# Fitting an antibody to an Mrr-like N-terminal domain

Aromatic rings and charged groups crowd together on this mostly helical site, so a binder must cover nonpolar surface without burying charges that lack partners. The target is the N-terminal domain of a bacterial Mrr-like restriction system protein, and the binder is an antibody Fv. All structures and binding changes are computed from modelled interfaces, not measured.

Target: MTRYDLPDILYKAIKDMGGQTNIIDVCKYVWEKYKTDLQHSGDLFYSWQYDIRWAATELRKSGRMKAAEISPRGIWEIV

Starting Fv: VH: QVQLQESGPGLVEPSGTLSLTCAVSGGSISSEYPWTWVRQTPGTGLEWIGEIDYAEDTVYNPSLKSRVTISVDKSKNQFSLKLSSVIAADTAAYYCARLPYRPFEKAYWGQGTLVTVSS VL: DIQMTQSPSSLSASVGDRVSITCRASQNINPFLNWYQQKPGKAPKLLINAASFLQSGVPSRVSGSGSGTDFTLTISSLQSEDFATYYCQQTAIDPSTFGQGTKVEIK

Numbering runs sequentially along each chain. Antibody residues are marked heavy or light, and all others belong to the target. Each mutant is compared with the parent, the best design so far.

## 1. Heavy Y101L/E105Q

Heavy Y101L/E105Q comes out level in the prediction and is not kept. In CDR-H3, leucine still touches target Y50 but loses the Q49 contact and the backbone hydrogen bond to Y50, while glutamine gives up glutamate's hold on that ring. A new hydrogen bond from heavy R102 to S47 may compensate.

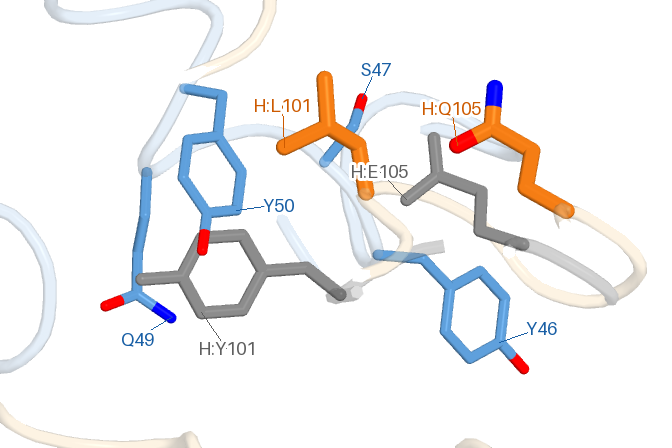
Heavy Y101L/E105Q near target Y46, S47, Q49 and Y50, with old side chains gray, new ones orange and target residues blue. Dashes in these pictures mark polar contacts in a single prediction; a bond that most other predictions lack is treated as absent in the text.

## 2. Heavy Y101M and light I93F

Heavy Y101M with light I93F is predicted to bind far better and becomes the parent. Methionine keeps only the Y50 contact, and heavy E105 loses its hydrogen bond there. In CDR-L3, phenylalanine meets K28 and W31, as isoleucine did. A broad ring may cover them better, but the credit cannot be divided between the mutations.

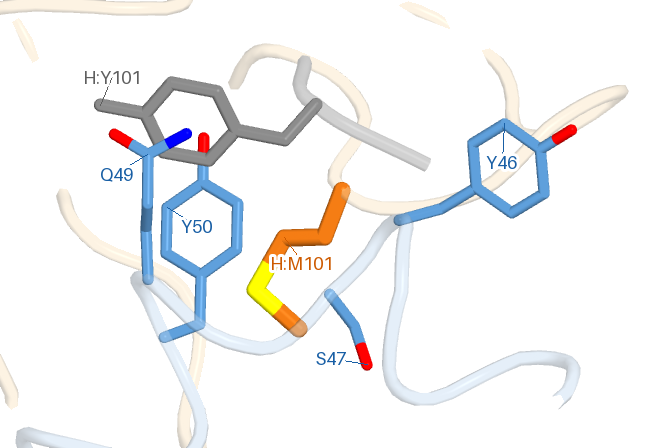
Heavy Y101M beside target Y46, S47, Q49 and Y50.

## 3. Heavy D53E

Heavy D53E comes out behind in the prediction and is dropped. The CDR-H2 aspartate forms a salt bridge with target R53, whereas glutamate finds no stable partner and the antibody docks differently. The charge is the same, so the extra methylene probably spoils the fit.

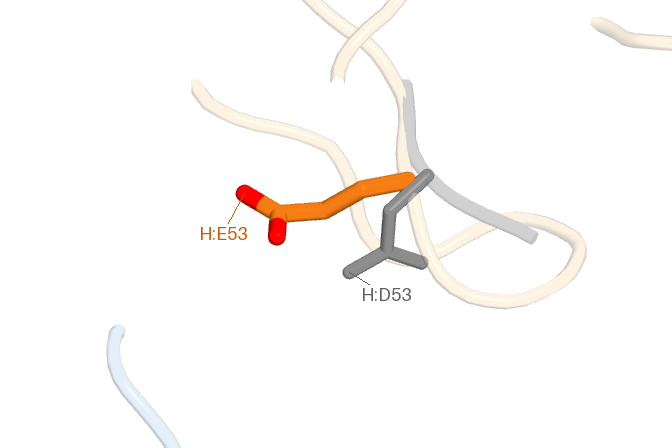
Heavy D53E with the old binder laid onto the new pose, where no target residue is near enough to draw.

## 4. Light F53R

With light F53R the antibody is predicted to bind better, and the mutation stays. The CDR-L2 phenylalanine rests against Y46, which arginine only grazes. Light A92 gains a backbone hydrogen bond to Q49, but contacts with W31, K28 and R73 are lost elsewhere. These shifts do not clearly explain the gain.

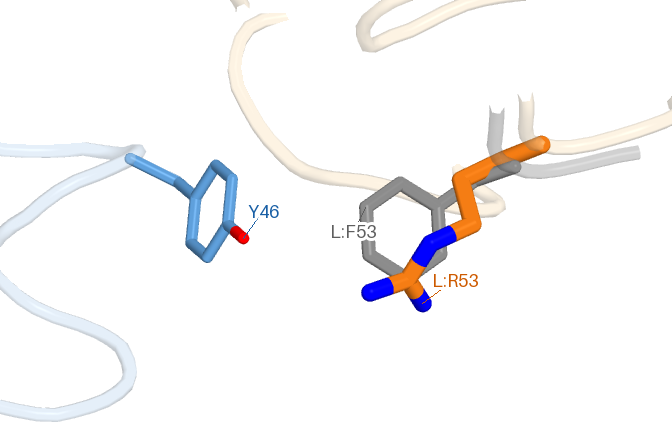
Light F53R next to target Y46.

## 5. Light A92L

Light A92L comes out far ahead in the prediction and joins the parent. Leucine preserves the backbone hydrogen bond to Q49 and reaches W31 and W48, which alanine does not. Light F32 now meets both tryptophans, and light F93 regains K28. The larger side chain seems to complete a hydrophobic cluster, shielding the indole rings from water.

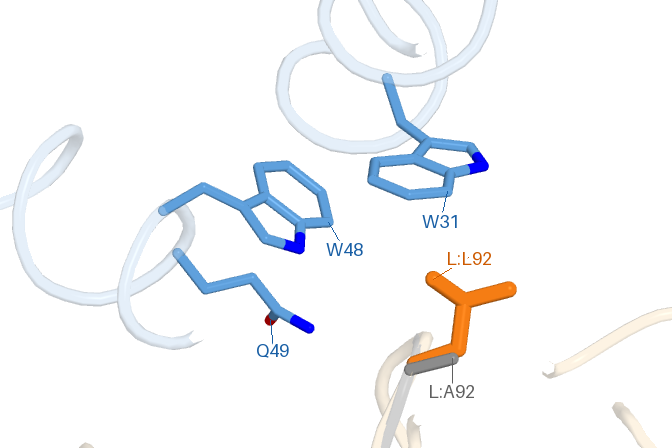
Light A92L with target W31, W48 and Q49.

## 6. Heavy D57E

Heavy D57E leaves predicted binding about the same, so aspartate remains. Glutamate keeps the salt bridge to R60 and the hydrogen bond to W76 but loses the packing against I23 and W76. Neighbouring residues gain nonpolar contacts while heavy D53 loses its salt bridge, apparently an even trade.

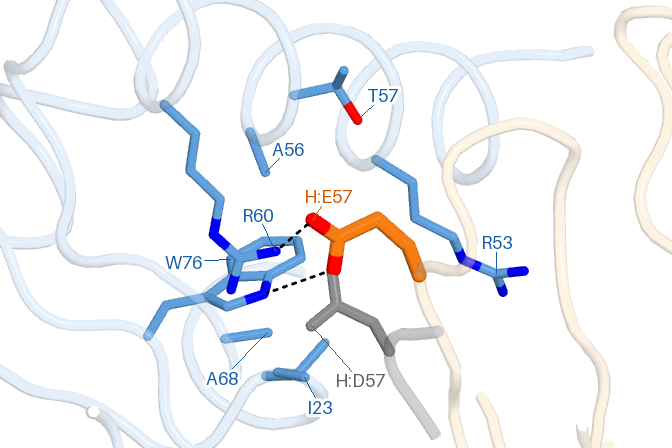
Heavy D57E among target I23, R53, A56, T57, R60, A68 and W76.

## 7. Light F93L

The prediction for light F93L is essentially unchanged, and the parent stands. Phenylalanine now touches K28, W31 and W48, and leucine retains K28 and W48. With light L92 next door, a bulky aliphatic group appears to serve as well as a ring.

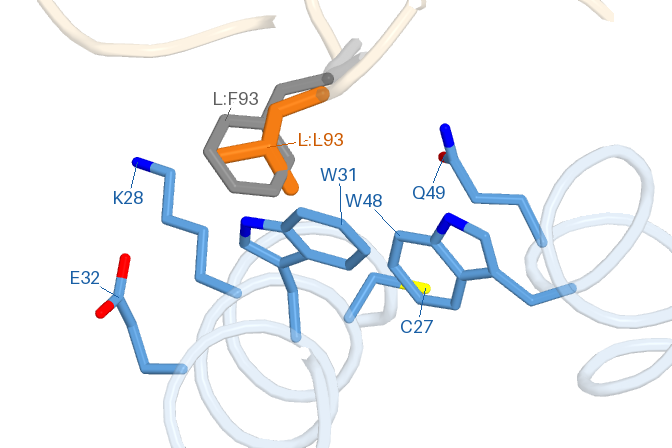
Light F93L near target C27, K28, W31, E32, W48 and Q49.

## 8. Heavy P34E

Heavy P34E ties with the parent in the prediction and is set aside. This CDR-H1 position exchanges its contact with Y50 for a salt bridge to R53. That arginine already pairs with heavy E51 and D53, so another acid may add little.

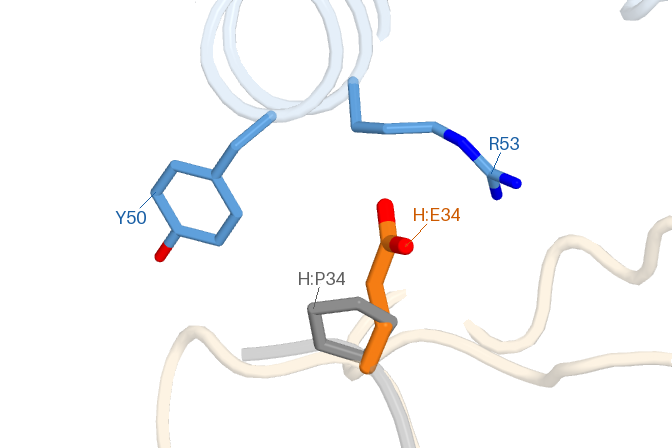
Heavy P34E beside target Y50 and R53.

## 9. Light F32L

Light F32L is predicted to bind worse and is discarded. The CDR-L1 phenylalanine spans W31, F45, Y46 and W48, but leucine reaches only Y46, and light F93 also loses W48. Hydrophobicity alone seems insufficient here, where a wide, flat ring can bridge the target's aromatics.

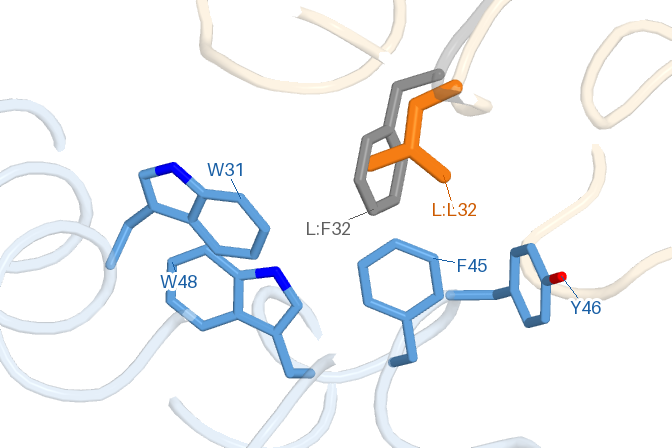
Light F32L facing target W31, F45, Y46 and W48.

## 10. Heavy Y54R/D57H

Heavy Y54R/D57H falls far behind in the prediction and is dropped. In the parent, the tyrosine hydrogen-bonds to T57 and the aspartate engages I23, R60 and W76. The mutant cannot be placed reliably, so its contacts are unknown. Adding positive charge and removing an acid near R53 and R60 is a plausible cause, though neither mutation is tested alone.

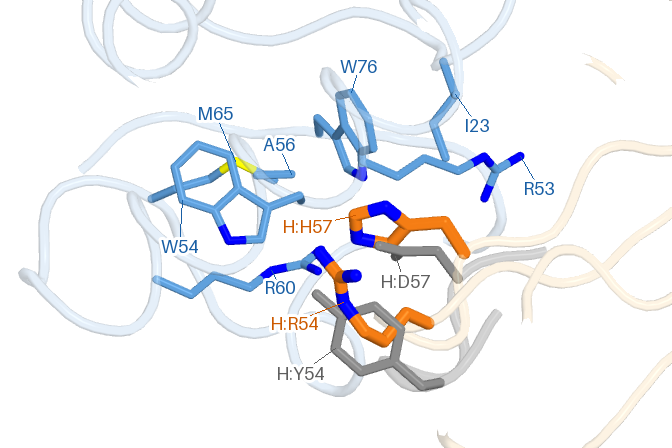
Heavy Y54R/D57H laid onto the parent's pose, with target I23, R53, W54, A56, R60, M65 and W76.

## 11. Heavy P34I/P103E

Heavy P34I/P103E makes no real difference to the prediction and is not adopted. Isoleucine leans on R53 where proline met Y50, and the CDR-H3 glutamate abandons Y46 and sits near the like-charged D43. New contacts with Y50 from heavy Y54 and R102 may offset the repulsion.

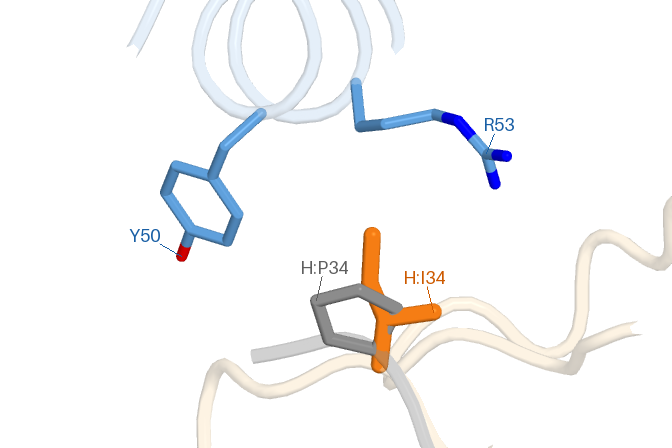
Heavy P34I near target Y50 and R53.

## 12. Light P31G/F93P

For light P31G/F93P, predicted binding is far worse, and the parent is retained. Glycine gives up F45 and Y46, while proline releases K28, W31 and W48. Light L92 loses W31 and its backbone hydrogen bond as well. Together the mutations appear to dismantle the hydrophobic cluster, perhaps also reshaping the loops.

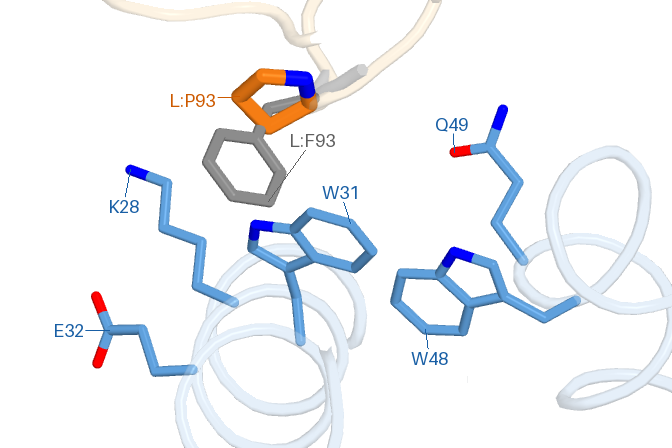
Light F93P with target K28, W31, E32, W48 and Q49.

## 13. Heavy R102A and light F93E

Heavy R102A with light F93E comes out behind in the prediction and goes no further. Alanine only brushes S47, where arginine made firm contact. Glutamate forms a salt bridge with K28 but leaves both tryptophans, and light F32 loses W48. The ion pair may not repay the lost burial, although the alanine could share the blame.

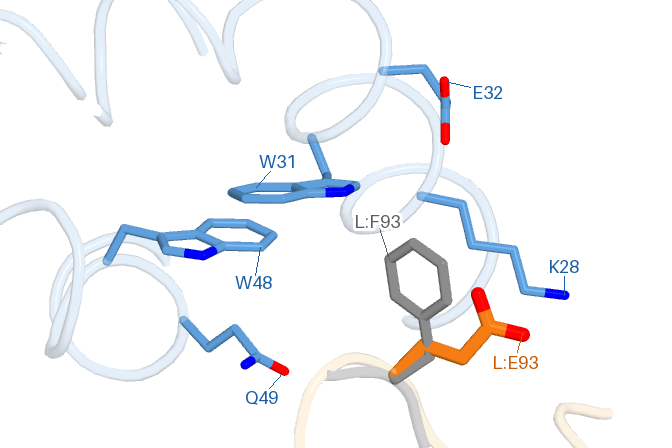
Light F93E near target K28, W31, E32, W48 and Q49.

## 14. Light L92Y/D94Y

Light L92Y/D94Y is predicted to bind worse and is not kept. Light Y94 touches I24 as aspartate did. Light Y92 keeps the Q49 backbone bond and adds a hydrogen bond to W31, but it loses W48, and light F32 parts from both tryptophans. The ring may crowd the cluster, though its effect is not isolated.

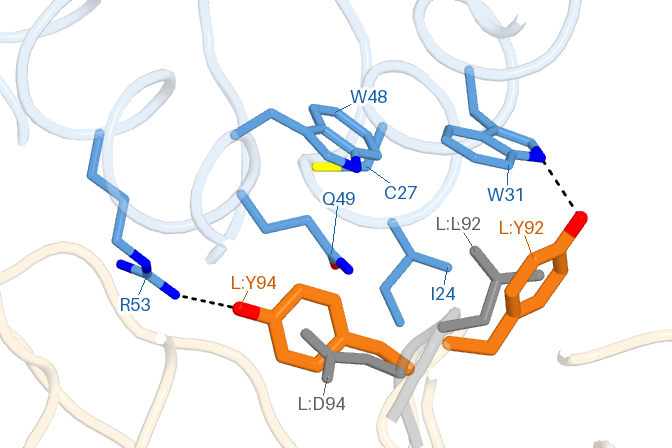
Light L92Y/D94Y among target I24, C27, W31, W48, Q49 and R53.

## 15. Heavy M101I

Heavy M101I draws even in the prediction, so methionine stays. Isoleucine holds the Y50 contact and adds one with S47. The position seems to accept nonpolar side chains of different shapes.

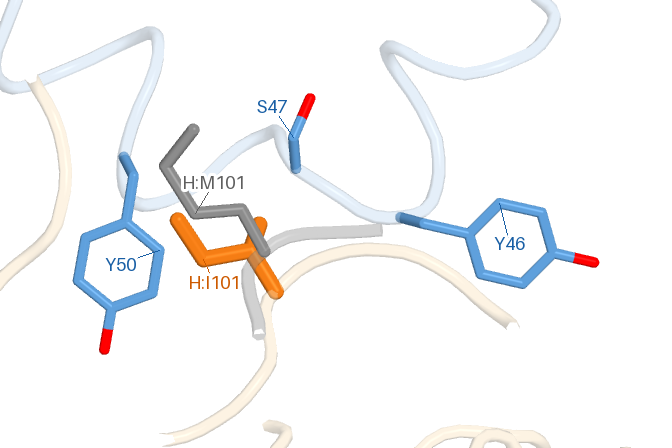
Heavy M101I beside target Y46, S47 and Y50.

## 16. Heavy E32Q

Predicted binding holds steady with heavy E32Q, and the parent is unchanged. The CDR-H1 glutamate's salt bridge to R3 disappears, and glutamine merely skims W54. That ion pair probably contributes little, as is common when water competes for the charges.

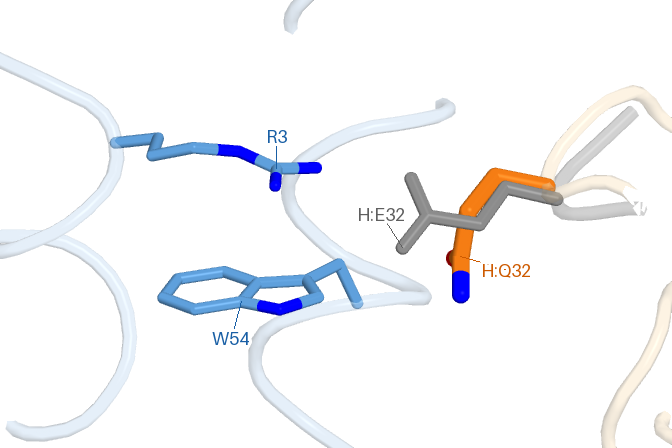
Heavy E32Q with target R3 and W54.

## 17. Heavy Y54D

Heavy Y54D is neutral in the prediction and is not carried forward. Tyrosine's hydrogen bond and packing with T57 vanish, and aspartate makes no lasting contact. The ring therefore looks dispensable, at least when an acid replaces it.

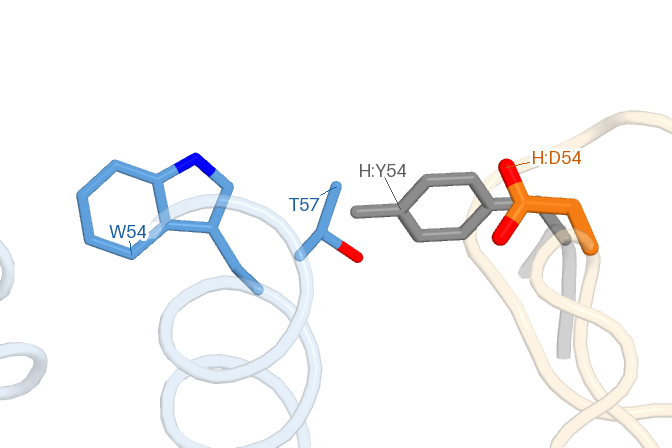
Heavy Y54D near target W54 and T57.

## 18. Heavy E32D

Heavy E32D is predicted to bind about as well as the parent, which stays. The shorter acid leaves R3 to hydrogen-bond with Y50 and rest against it, while heavy P34 loses that ring. Again the R3 bridge appears optional.

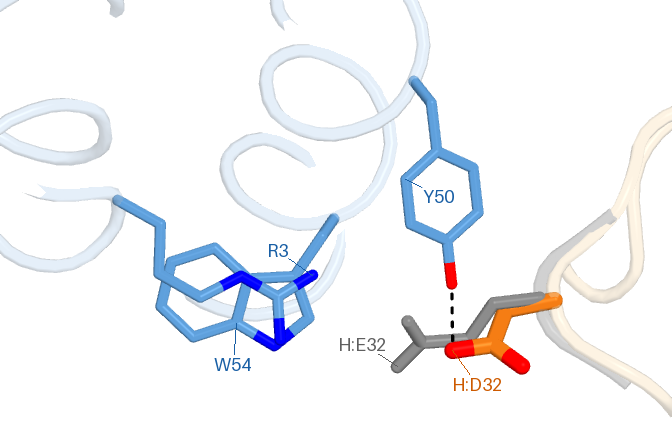
Heavy E32D with target R3, Y50 and W54.

## The resulting design

The best design is mutant 5, carrying heavy Y101M and light F53R/A92L/I93F. It is predicted to bind far better than the starting antibody, with a confidently modelled interface.

Final Fv: VH: QVQLQESGPGLVEPSGTLSLTCAVSGGSISSEYPWTWVRQTPGTGLEWIGEIDYAEDTVYNPSLKSRVTISVDKSKNQFSLKLSSVIAADTAAYYCARLPMRPFEKAYWGQGTLVTVSS VL: DIQMTQSPSSLSASVGDRVSITCRASQNINPFLNWYQQKPGKAPKLLINAASRLQSGVPSRVSGSGSGTDFTLTISSLQSEDFATYYCQQTLFDPSTFGQGTKVEIK

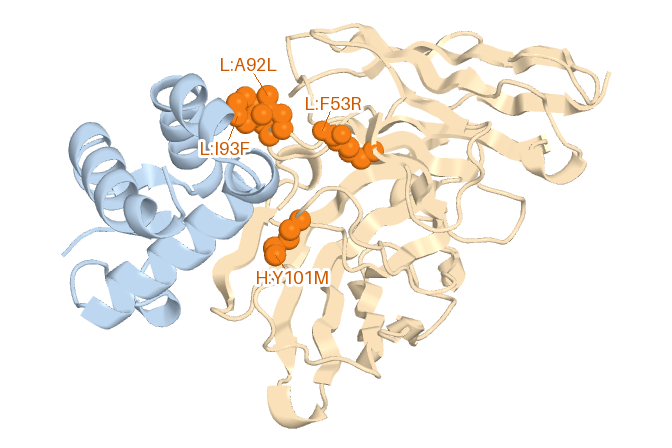
The final complex, with the target pale blue, the binder pale orange and side chains that differ from the start as orange spheres.

## What this target wants

The predictions favor a close-fitting hydrophobic cover over target W31, F45, Y46 and W48. That means phenylalanine at light 32, leucine at light 92 with its backbone bonded to Q49, and phenylalanine or leucine at light 93, with light P31 alongside. Arginine is preferred to phenylalanine at light 53, for unclear reasons.

On the heavy chain, they favor acids facing R53 and R60: aspartate specifically at heavy 53, and either acid at heavy 57. Methionine or isoleucine at heavy 101 covers Y50, while heavy 32 and 34 tolerate change.

The modelled losses argue against shrinking light F32 or lengthening heavy D53. Less certainly, since these come from paired mutations, they also argue against basic residues near the target's arginines and against trading contact with the tryptophans for a salt bridge or hydrogen bond.